# Design review: a nanobody against a DUF3455 domain-containing protein

The surface this nanobody covers is a group of largely hydrophobic β-strands, bordered by loops that mix nonpolar and acidic side chains. It belongs to a DUF3455 domain-containing protein from a Verrucomicrobiota bacterium, of which the sequence below may be one domain. All structures and binding outcomes here are computed predictions, not laboratory measurements.

Target sequence: MQAHRTWSLGLVLILLAVQQQSALPEDFPGMAVPENSAIVLAVAADGVQIYESKPNPSGGMQWSLKAPEAELKSASGDVLGRHTAGPSWILNDGSAIVGSLPPLKNVAAPGSISWLLLAVKAKSGSGTLDKVDYVMRVATDGGLAPADLPTAEGETVKVKYHAIYIFLRKF

Starting nanobody: QVQLQESGGGLVQAGGSLRLSCAASGSISGSTSFGWYRQAPGKQRELVAVILLRVTLYADSVKGRFTISRDNAKNTVYLQMDSLRPEDTAVYYCNAAEEGVKEYDYWGQGTQVTVSS

Predicted structure:
């Protein structure tokens, strides 16, 4: 049973906002690394999920994800690049990748956007991301579409989110 | 330069436990991630566990049995391996990865873990 640990980084983050409590690192819920892979880079992401109002086939309007817009940061807070539509990740060293949809794995995270594993479908430039084959999104916070539905087509909303992105290469 | 030295391997009976240590020295930064990998004879190297940005991740085959942890004061990363199985027999490698500096992809020399049935 993987879920025996009662501590999570998400819970620690909530407690730090309220109580400044730190806990031991915890397992990702239901997520595992790809076979025969190695980590190239991990970054913190701070930004928004941008939703656009579109007609719901069953009537009325619904929020549909349009694009992310986020800064990619080192553990020390240095800005290393950005994350945007595609989905794409672009580092300051000039390397960039585009993730393939649908994700290989999509794991629900309570109260936030899900954890994802994506294959890389395209690469450009030269740098750190040259040999990256997978991107994982984990340790997410926020980013969910608003519960209040839009009333008119074409409305947009930006919803704050945080995540950790892990870039992996296949051996 | 980053140097990594693994220790704690050995021979153990199935169902037993081992604790691996990886001592890191040199140019370590806050964005350095650490992981444990293993390679069994005739197989490709695989990620076993990683600790980065206060997040841990495990391979499915070891979830619930292995625990990665880190002592920042000692620059040491640990792998606690419980409920060992013969399939866990491998050379275990510590790895460090660093953002923006490709030459920081350093590997230790490895430590042998042998689990007898």
């Amino acid at each position: 049973m993987q879920a025996h640990r009662t501590w999570s980084l998400g819970l620690v983050l909530i407690l730090l906002a309220v109580q400044q409590q730190s806990a031991l690192p915890e397992d990702f819920p239901g997520m595992a690394v790809p076979e025969n892979s190695a980590i190239v880079l991990a970054v913190a992401a701070d930004g928004v999920q941008i939703y656009e109002s579109k007609p719901n086939p069953s009537g009325g309007m619904q929020w549909s994800l349009k694009a992310p817009e986020a800064e990619l940061k080192s553990a020390s807070g240095d800005v290393l690049g950005r994350h945007t539509a595609g989905p794409s990740w672009i580092l300051n060293d000039g390397s960039a990748i585009v993730g393939s949809l649908p994700p290989l794995k999509n794991v629900a995270a309570p109260g936030s956007i899900s954890w994802l594993l994506l294959a890389v479908k395209a690469k450009s430039g030269s740098g750190t991301l040259d040999k990256v084959d997978y991107v994982m999104r984990v340790a997410t916070d926020g980013g969910l579409a608003p519960a209040d539905l839009p009333t008119a087509e074409g409305e947009t909303v930006k919803v704050k989110y945080h995540a950790i992105y892990i870039f992996l290469r296949k051996f | 330069q980053v140097q990594l030295q693994e220790s704690g391997g050995g021979l153990v009976q199935a169902g037993g436990s081992l604790r691996l240590s990886c001592a890191a020295s040199g140019s370590i930064s806050g964005s350095t991630s650490f992981g444990w990998y293993r390679q069994a004879p005739g197989k490709q190297r695989e990620l076993v566990a990683v600790i980065l940005l206060r997040v841990t991740l495990y391979a499915d085959s070891v979830k619930g049995r292995f625990t990665i942890s880190r002592d920042n004061a000692k620059n040491t990363v640990y792998l606690q391996m419980d409920s060992l199985r013969p399939e866990d027999t491998a050379v275990y490698y510590c790895n460090a990865a660093e953002e923006g500096v490709k030459e920081y992809d350093y590997w230790g020399q490895g430590t042998q873990v042998t689990v007898s049935s």

Numbering is sequential along each chain and follows no antibody scheme. At the start, binder CDR2 residues V50, L52, L53, V55 and L57 cover a patch that includes target I39, A42, M136, I164 and I166. The framework also takes part: binder Y37 hydrogen-bonds to the backbone of target I39 and, with binder R45 and W107, meets target F171. Each candidate is compared with the parent sequence, the best design up to that point.

## Candidate 1: L52P

In the L52P variant, the binder's predicted hold on the target is much stronger. The CDR2 leucine touches target A42 and I166; proline keeps both and adds I39. The binder shifts, and its S31 gains a hydrogen bond to the backbone of target A75. Proline's compact, rigid ring may shape the loop to suit this placement. L52P is carried forward.

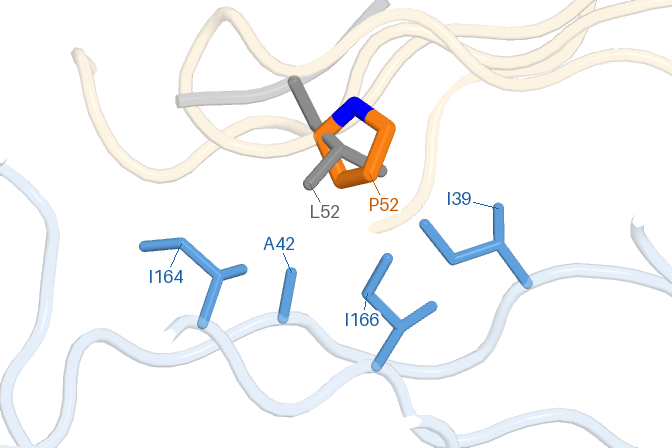
L52P, with the old side chain in gray, the new one in orange, and target I39, A42, I164 and I166 in blue. Each close-up shows one of several predicted models, with close polar atoms joined by dashes; some don't hold up in repeat predictions, and the text doesn't count them.

## Candidate 2: R54Q, V55Y and E99F

If R54Q, V55Y and E99F are applied, binding is expected to go down. In CDR2, position 54 goes from no steady contact to grazing target D27, and Y55 adds target F28 and A139 to valine's I164. In CDR3, F99 extends beyond target L41 and L80 to L91 and T128. However, binder S31 loses its hydrogen bond and P52 leaves target A42. The larger rings may unseat their neighbors, though no single substitution can be blamed.

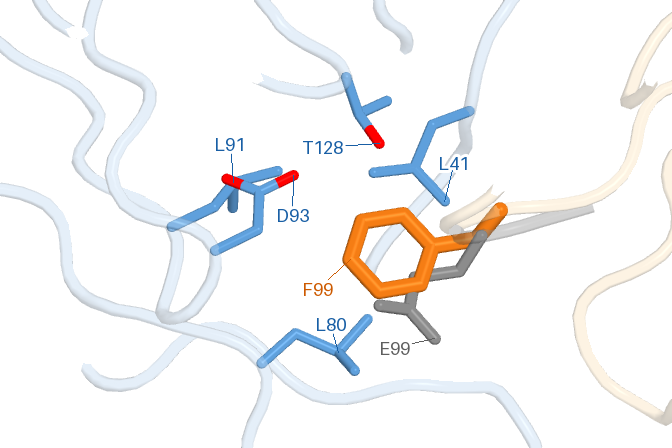
E99F beside target L41, L80, L91, D93 and T128.

## Candidate 3: V55T

Following V55T, the target is predicted to be bound far worse than by the parent sequence. Valine rests against target I164, whereas threonine meets F28 instead. Replacing a methyl group with a hydroxyl preserves size but adds polarity, which probably suits the isoleucine poorly in this pose.

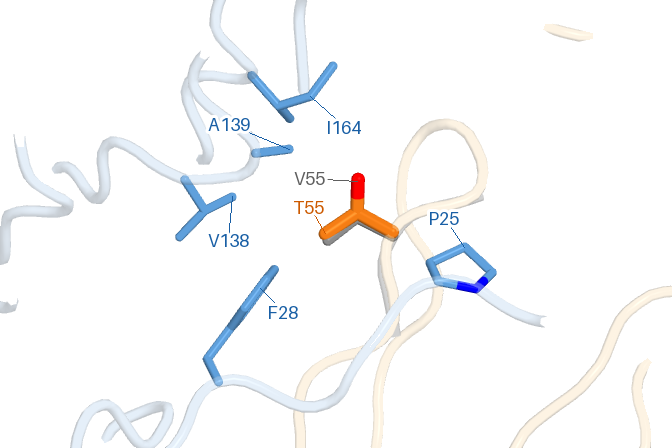
V55T with target P25, F28, V138, A139 and I164.

## Candidate 4: S31F, L53G and E99L

Per the model, binding after S31F, L53G and E99L moves sharply downward. In the parent sequence, CDR1 residue S31 bonds to target A75, L53 covers target A42, V43, A44, A75 and I164, and E99 lies against target L41 and L80. The variant cannot be placed reliably, so its contacts are unknown. Removing the well-packed leucine side chain is one plausible cost, but it is not tested separately.

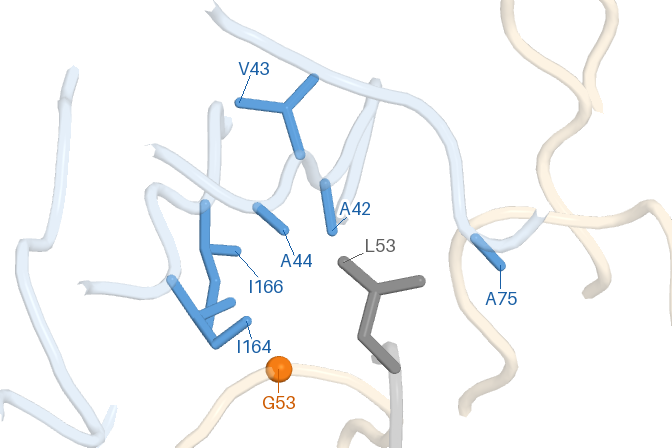
L53G laid onto the parent's pose, with target A42, V43, A44, A75, I164 and I166.

## Candidate 5: S31H, L57Y and N95T

I'd call S31H, L57Y and N95T together a predicted loser for binding. H31 only brushes target A75, where serine makes a hydrogen bond. In CDR2, Y57 trades leucine's contacts with target M136 and I166 for F28, A32 and a bond to the V33 backbone. Position 95, at the base of CDR3, has no steady contact either way. The pose shifts and binder L47 loses its backbone bond to target E35, so the gains may not repay the losses.

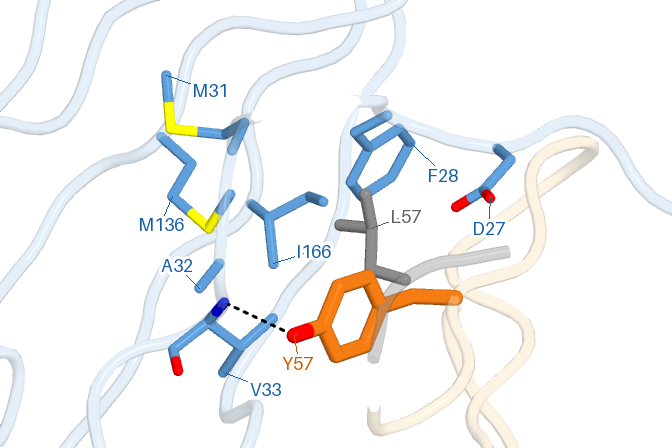
L57Y among target F28, A32, V33, M136 and I166.

## Candidate 6: Y58I

The Y58I variant's modelled engagement with the target likely fades severely. CDR2 residue Y58 forms a backbone-to-backbone hydrogen bond with target V33, and with isoleucine no dependable complex emerges. Isoleucine has the same backbone groups, so that contact alone does not explain the result. The tyrosine ring may support the nanobody's own local structure.

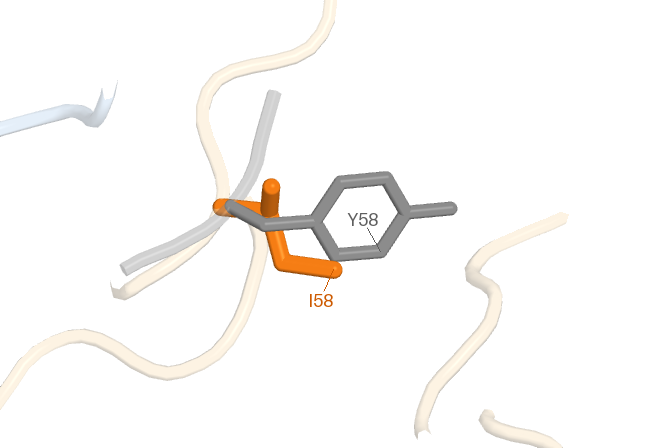
Y58I laid onto the parent's pose, with no target residue close enough to be drawn.

## Candidate 7: K102E

In the K102E variant, the computed hold on the target is much weaker. The CDR3 lysine touches target G127, and its backbone hydrogen-bonds to target K131. Glutamate merely skims target T128, and binder P52 loses target A42. Reversing the charge may change how CDR3 lies against the target.

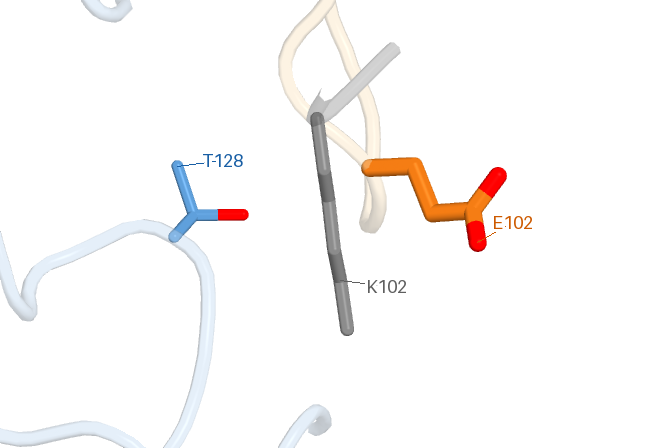
K102E near target T128, with the old binder laid onto the new pose.

## Candidate 8: A97I

If A97I is applied, predicted binding goes down steeply. The small CDR3 alanine touches target I39 and V40, while isoleucine retains only I39. Binder S31 also loses its bond to target A75, and E46 leaves target E35. A branched side chain probably needs more room than this pose offers.

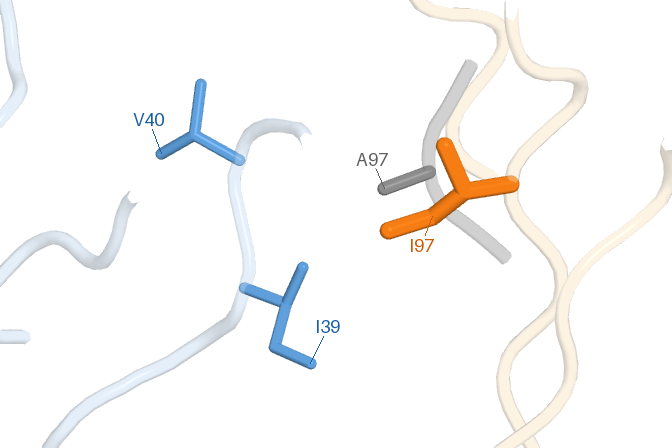
A97I next to target I39 and V40.

## Candidate 9: L53I

Following L53I, the target is expected to be bound far worse than by the parent sequence. Isoleucine keeps target A42, V43, A75 and I164 but misses A44. Binder R54 gains a hydrogen bond to target H162, while S31 loses its bond and A97 leaves target I39. The two side chains are similarly hydrophobic, so the likely issue is shape: isoleucine branches closer to the backbone.

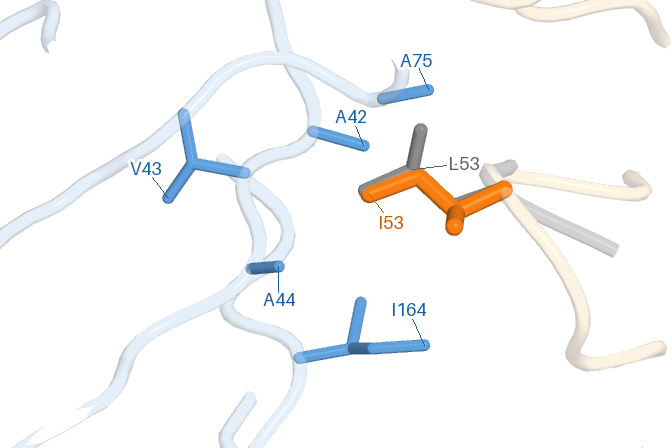
L53I with target A42, V43, A44, A75 and I164.

## Candidate 10: E99L

Per the model, binding after E99L moves upward. This CDR3 position keeps target L41 and exchanges L80 for S74. Leucine plausibly spares the cost of stripping water from a charged group beside nonpolar residues. The result also suggests that the fall in candidate 4 involves its other substitutions. E99L joins L52P in the parent sequence.

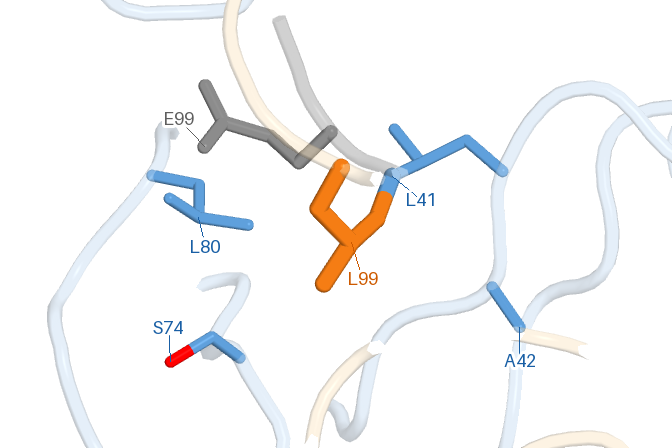
E99L beside target L41, A42, S74 and L80.

## Candidate 11: V55T

I'd call V55T, on this parent sequence, a heavy loser for predicted binding. Threonine again gives up target I164, this time only grazing V138 and A139, and binder W107 parts from target F171. The repeat supports a preference for a nonpolar side chain while position 55 faces I164.

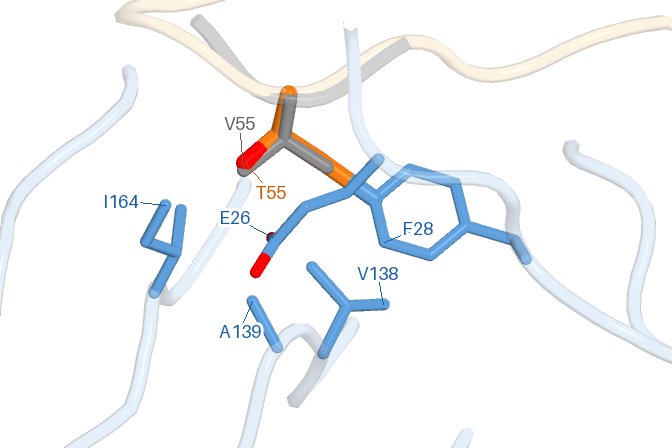
V55T with target E26, F28, V138, A139 and I164.

## Candidate 12: D105L

The D105L variant's modelled engagement likely remains about steady. The CDR3 aspartate forms a salt bridge with target R169, whereas leucine makes only glancing contact with target A38, I39 and R169. The bridge seems to contribute little, perhaps because water solvates both charges well. The parent sequence keeps D105.

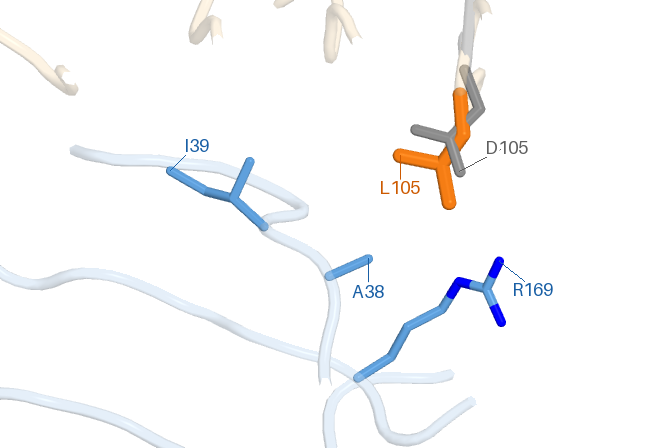
D105L near target A38, I39 and R169.

## Candidate 13: S33V, V55T and K102A

With S33V, V55T and K102A, the binder's predicted hold is weaker. CDR1 position 33 gives up target I39 for a light touch on A42, position 55 moves from target I164 to W115, and position 102 brushes target V40 and L41 instead of T128. In the shifted pose, binder L47 gains a backbone bond with target S37, while Y37 and R45 lose target F171. The individual effects cannot be separated.

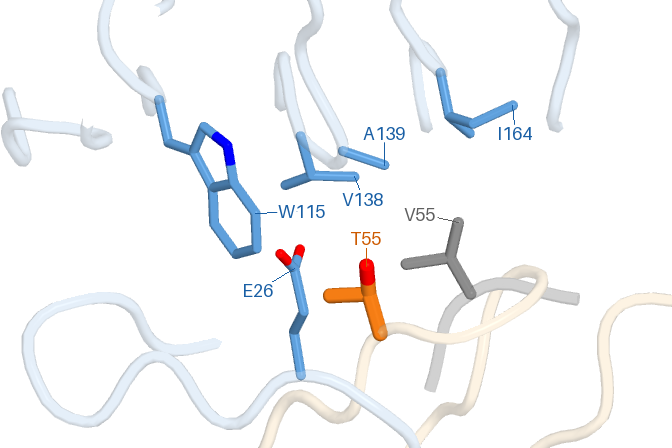
V55T with target E26, W115, V138, A139 and I164.

## Candidate 14: L53I, A59L and E103Y

If L53I, A59L and E103Y are applied, binding is predicted to drop a long way. The broad packing at position 53 shrinks to a faint contact with target I164. In CDR2, L59 adds target V33 to alanine's E35, and CDR3 position 103 loses its marginal touch on target K131. The binder shifts, taking Y37 and R45 off target F171. L53I is costly alone in candidate 9 and may contribute here.

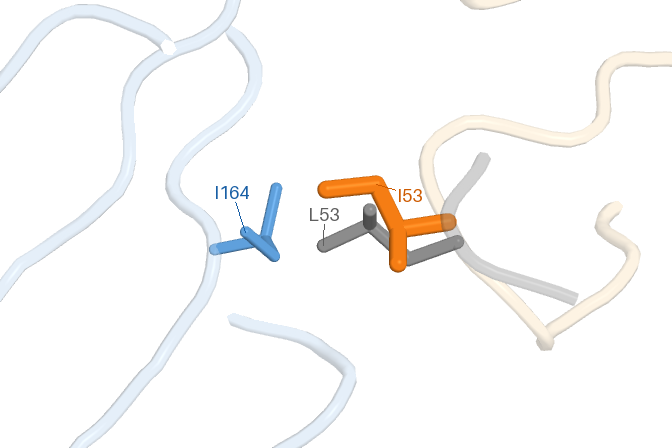
L53I near target I164, with the old binder laid onto the new pose.

## Candidate 15: A97M

Following A97M, the target is bound far worse in the model than by the parent sequence. Methionine keeps target I39 and adds V40, but the binder moves: S33 loses target I39, and L47 loses its backbone bond with target E35. As with isoleucine, the extra bulk appears hard to fit into the parent's pose.

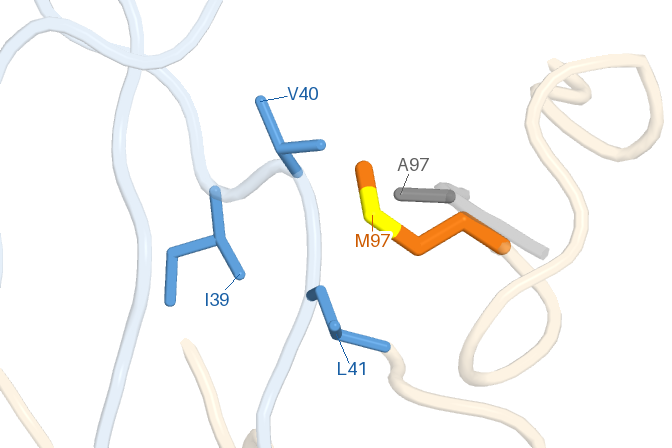
A97M beside target I39, V40 and L41.

## Candidate 16: P52L, V55T and A97M

Per the model, binding after P52L, V55T and A97M moves upward. The restored L52 keeps target I166 and trades I39 and A42 for I164. T55 leaves I164 for target W115, and M97 stays on target I39. The binder resettles, with E46 and L47 bonding to the backbones of target N36 and S37, while Y37 and R45 release target F171.

V55T and A97M are each strongly unfavorable alone, so the gain belongs to the combination. Possibly L52 takes over I164 while the new pose makes room for methionine. All three substitutions are kept.

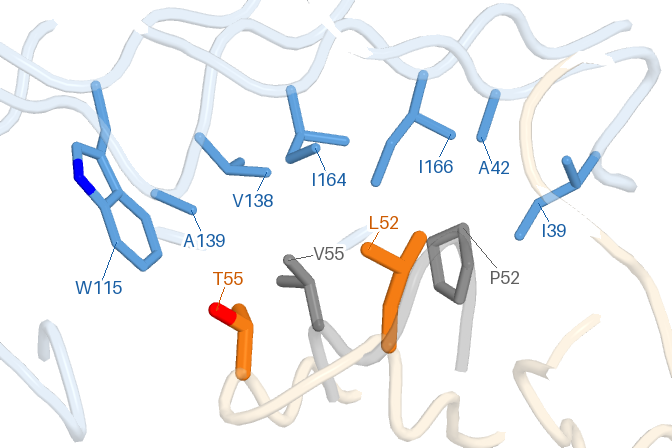
P52L and V55T with target I39, A42, W115, I164 and I166.

## The final design

Candidate 16 is the best design overall, with a confidently modelled interface and far better predicted binding than the start. Because position 52 returns to leucine, its net substitutions are V55T, A97M and E99L.

Final nanobody: QVQLQESGGGLVQAGGSLRLSCAASGSISGSTSFGWYRQAPGKQRELVAVILLRTTLYADSVKGRFTISRDNAKNTVYLQMDSLRPEDTAVYYCNAMELGVKEYDYWGQGTQVTVSS

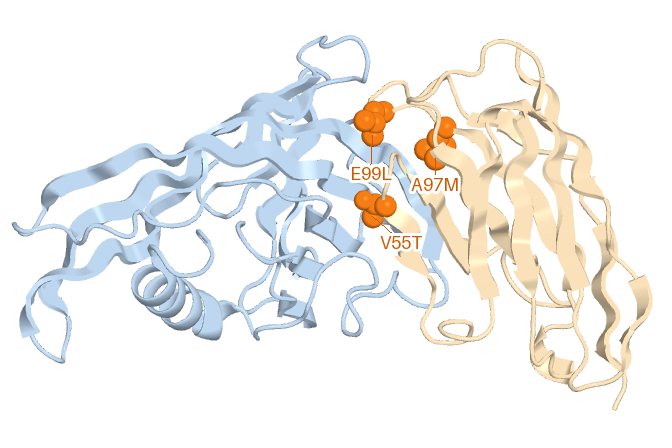
The whole final complex, with the target in pale blue, the binder in pale orange, and side chains that differ from the start as orange spheres.

## What this target wants from a binder

The predictions favor hydrophobic side chains over the target's strands. In the final design, binder L47, V50 and M97 gather around target I39, L52 covers target I164 and I166, and L57 meets target M31, V33 and M136. Leucine also suits the patch of target A42, V43, A75 and I164, which binder L53 occupies at the start and L99 at the end.

Around that core, the predictions favor hydrogen bonds to the target's backbone. Binder Y37, E46, L47 and Y58 bond to target I39, N36, S37 and V33, respectively, and binder L99 and G100 pair with target A75 and A42. Binder K63 reaches the backbone of target F28, P29 and M31. Much of this network comes from the framework, which deserves as much care as the CDRs.

The predictions argue against isoleucine at binder positions 53, 58 and 97 and glutamate at 102, at least in the backgrounds tried. No combination that adds an aromatic ring improves on its parent, and the salt bridge to target R169 appears dispensable. Threonine at 55 and methionine at 97 are best avoided as lone substitutions: they are favored here only together and alongside L52, so a verdict on any one side chain needs revisiting when the pose changes.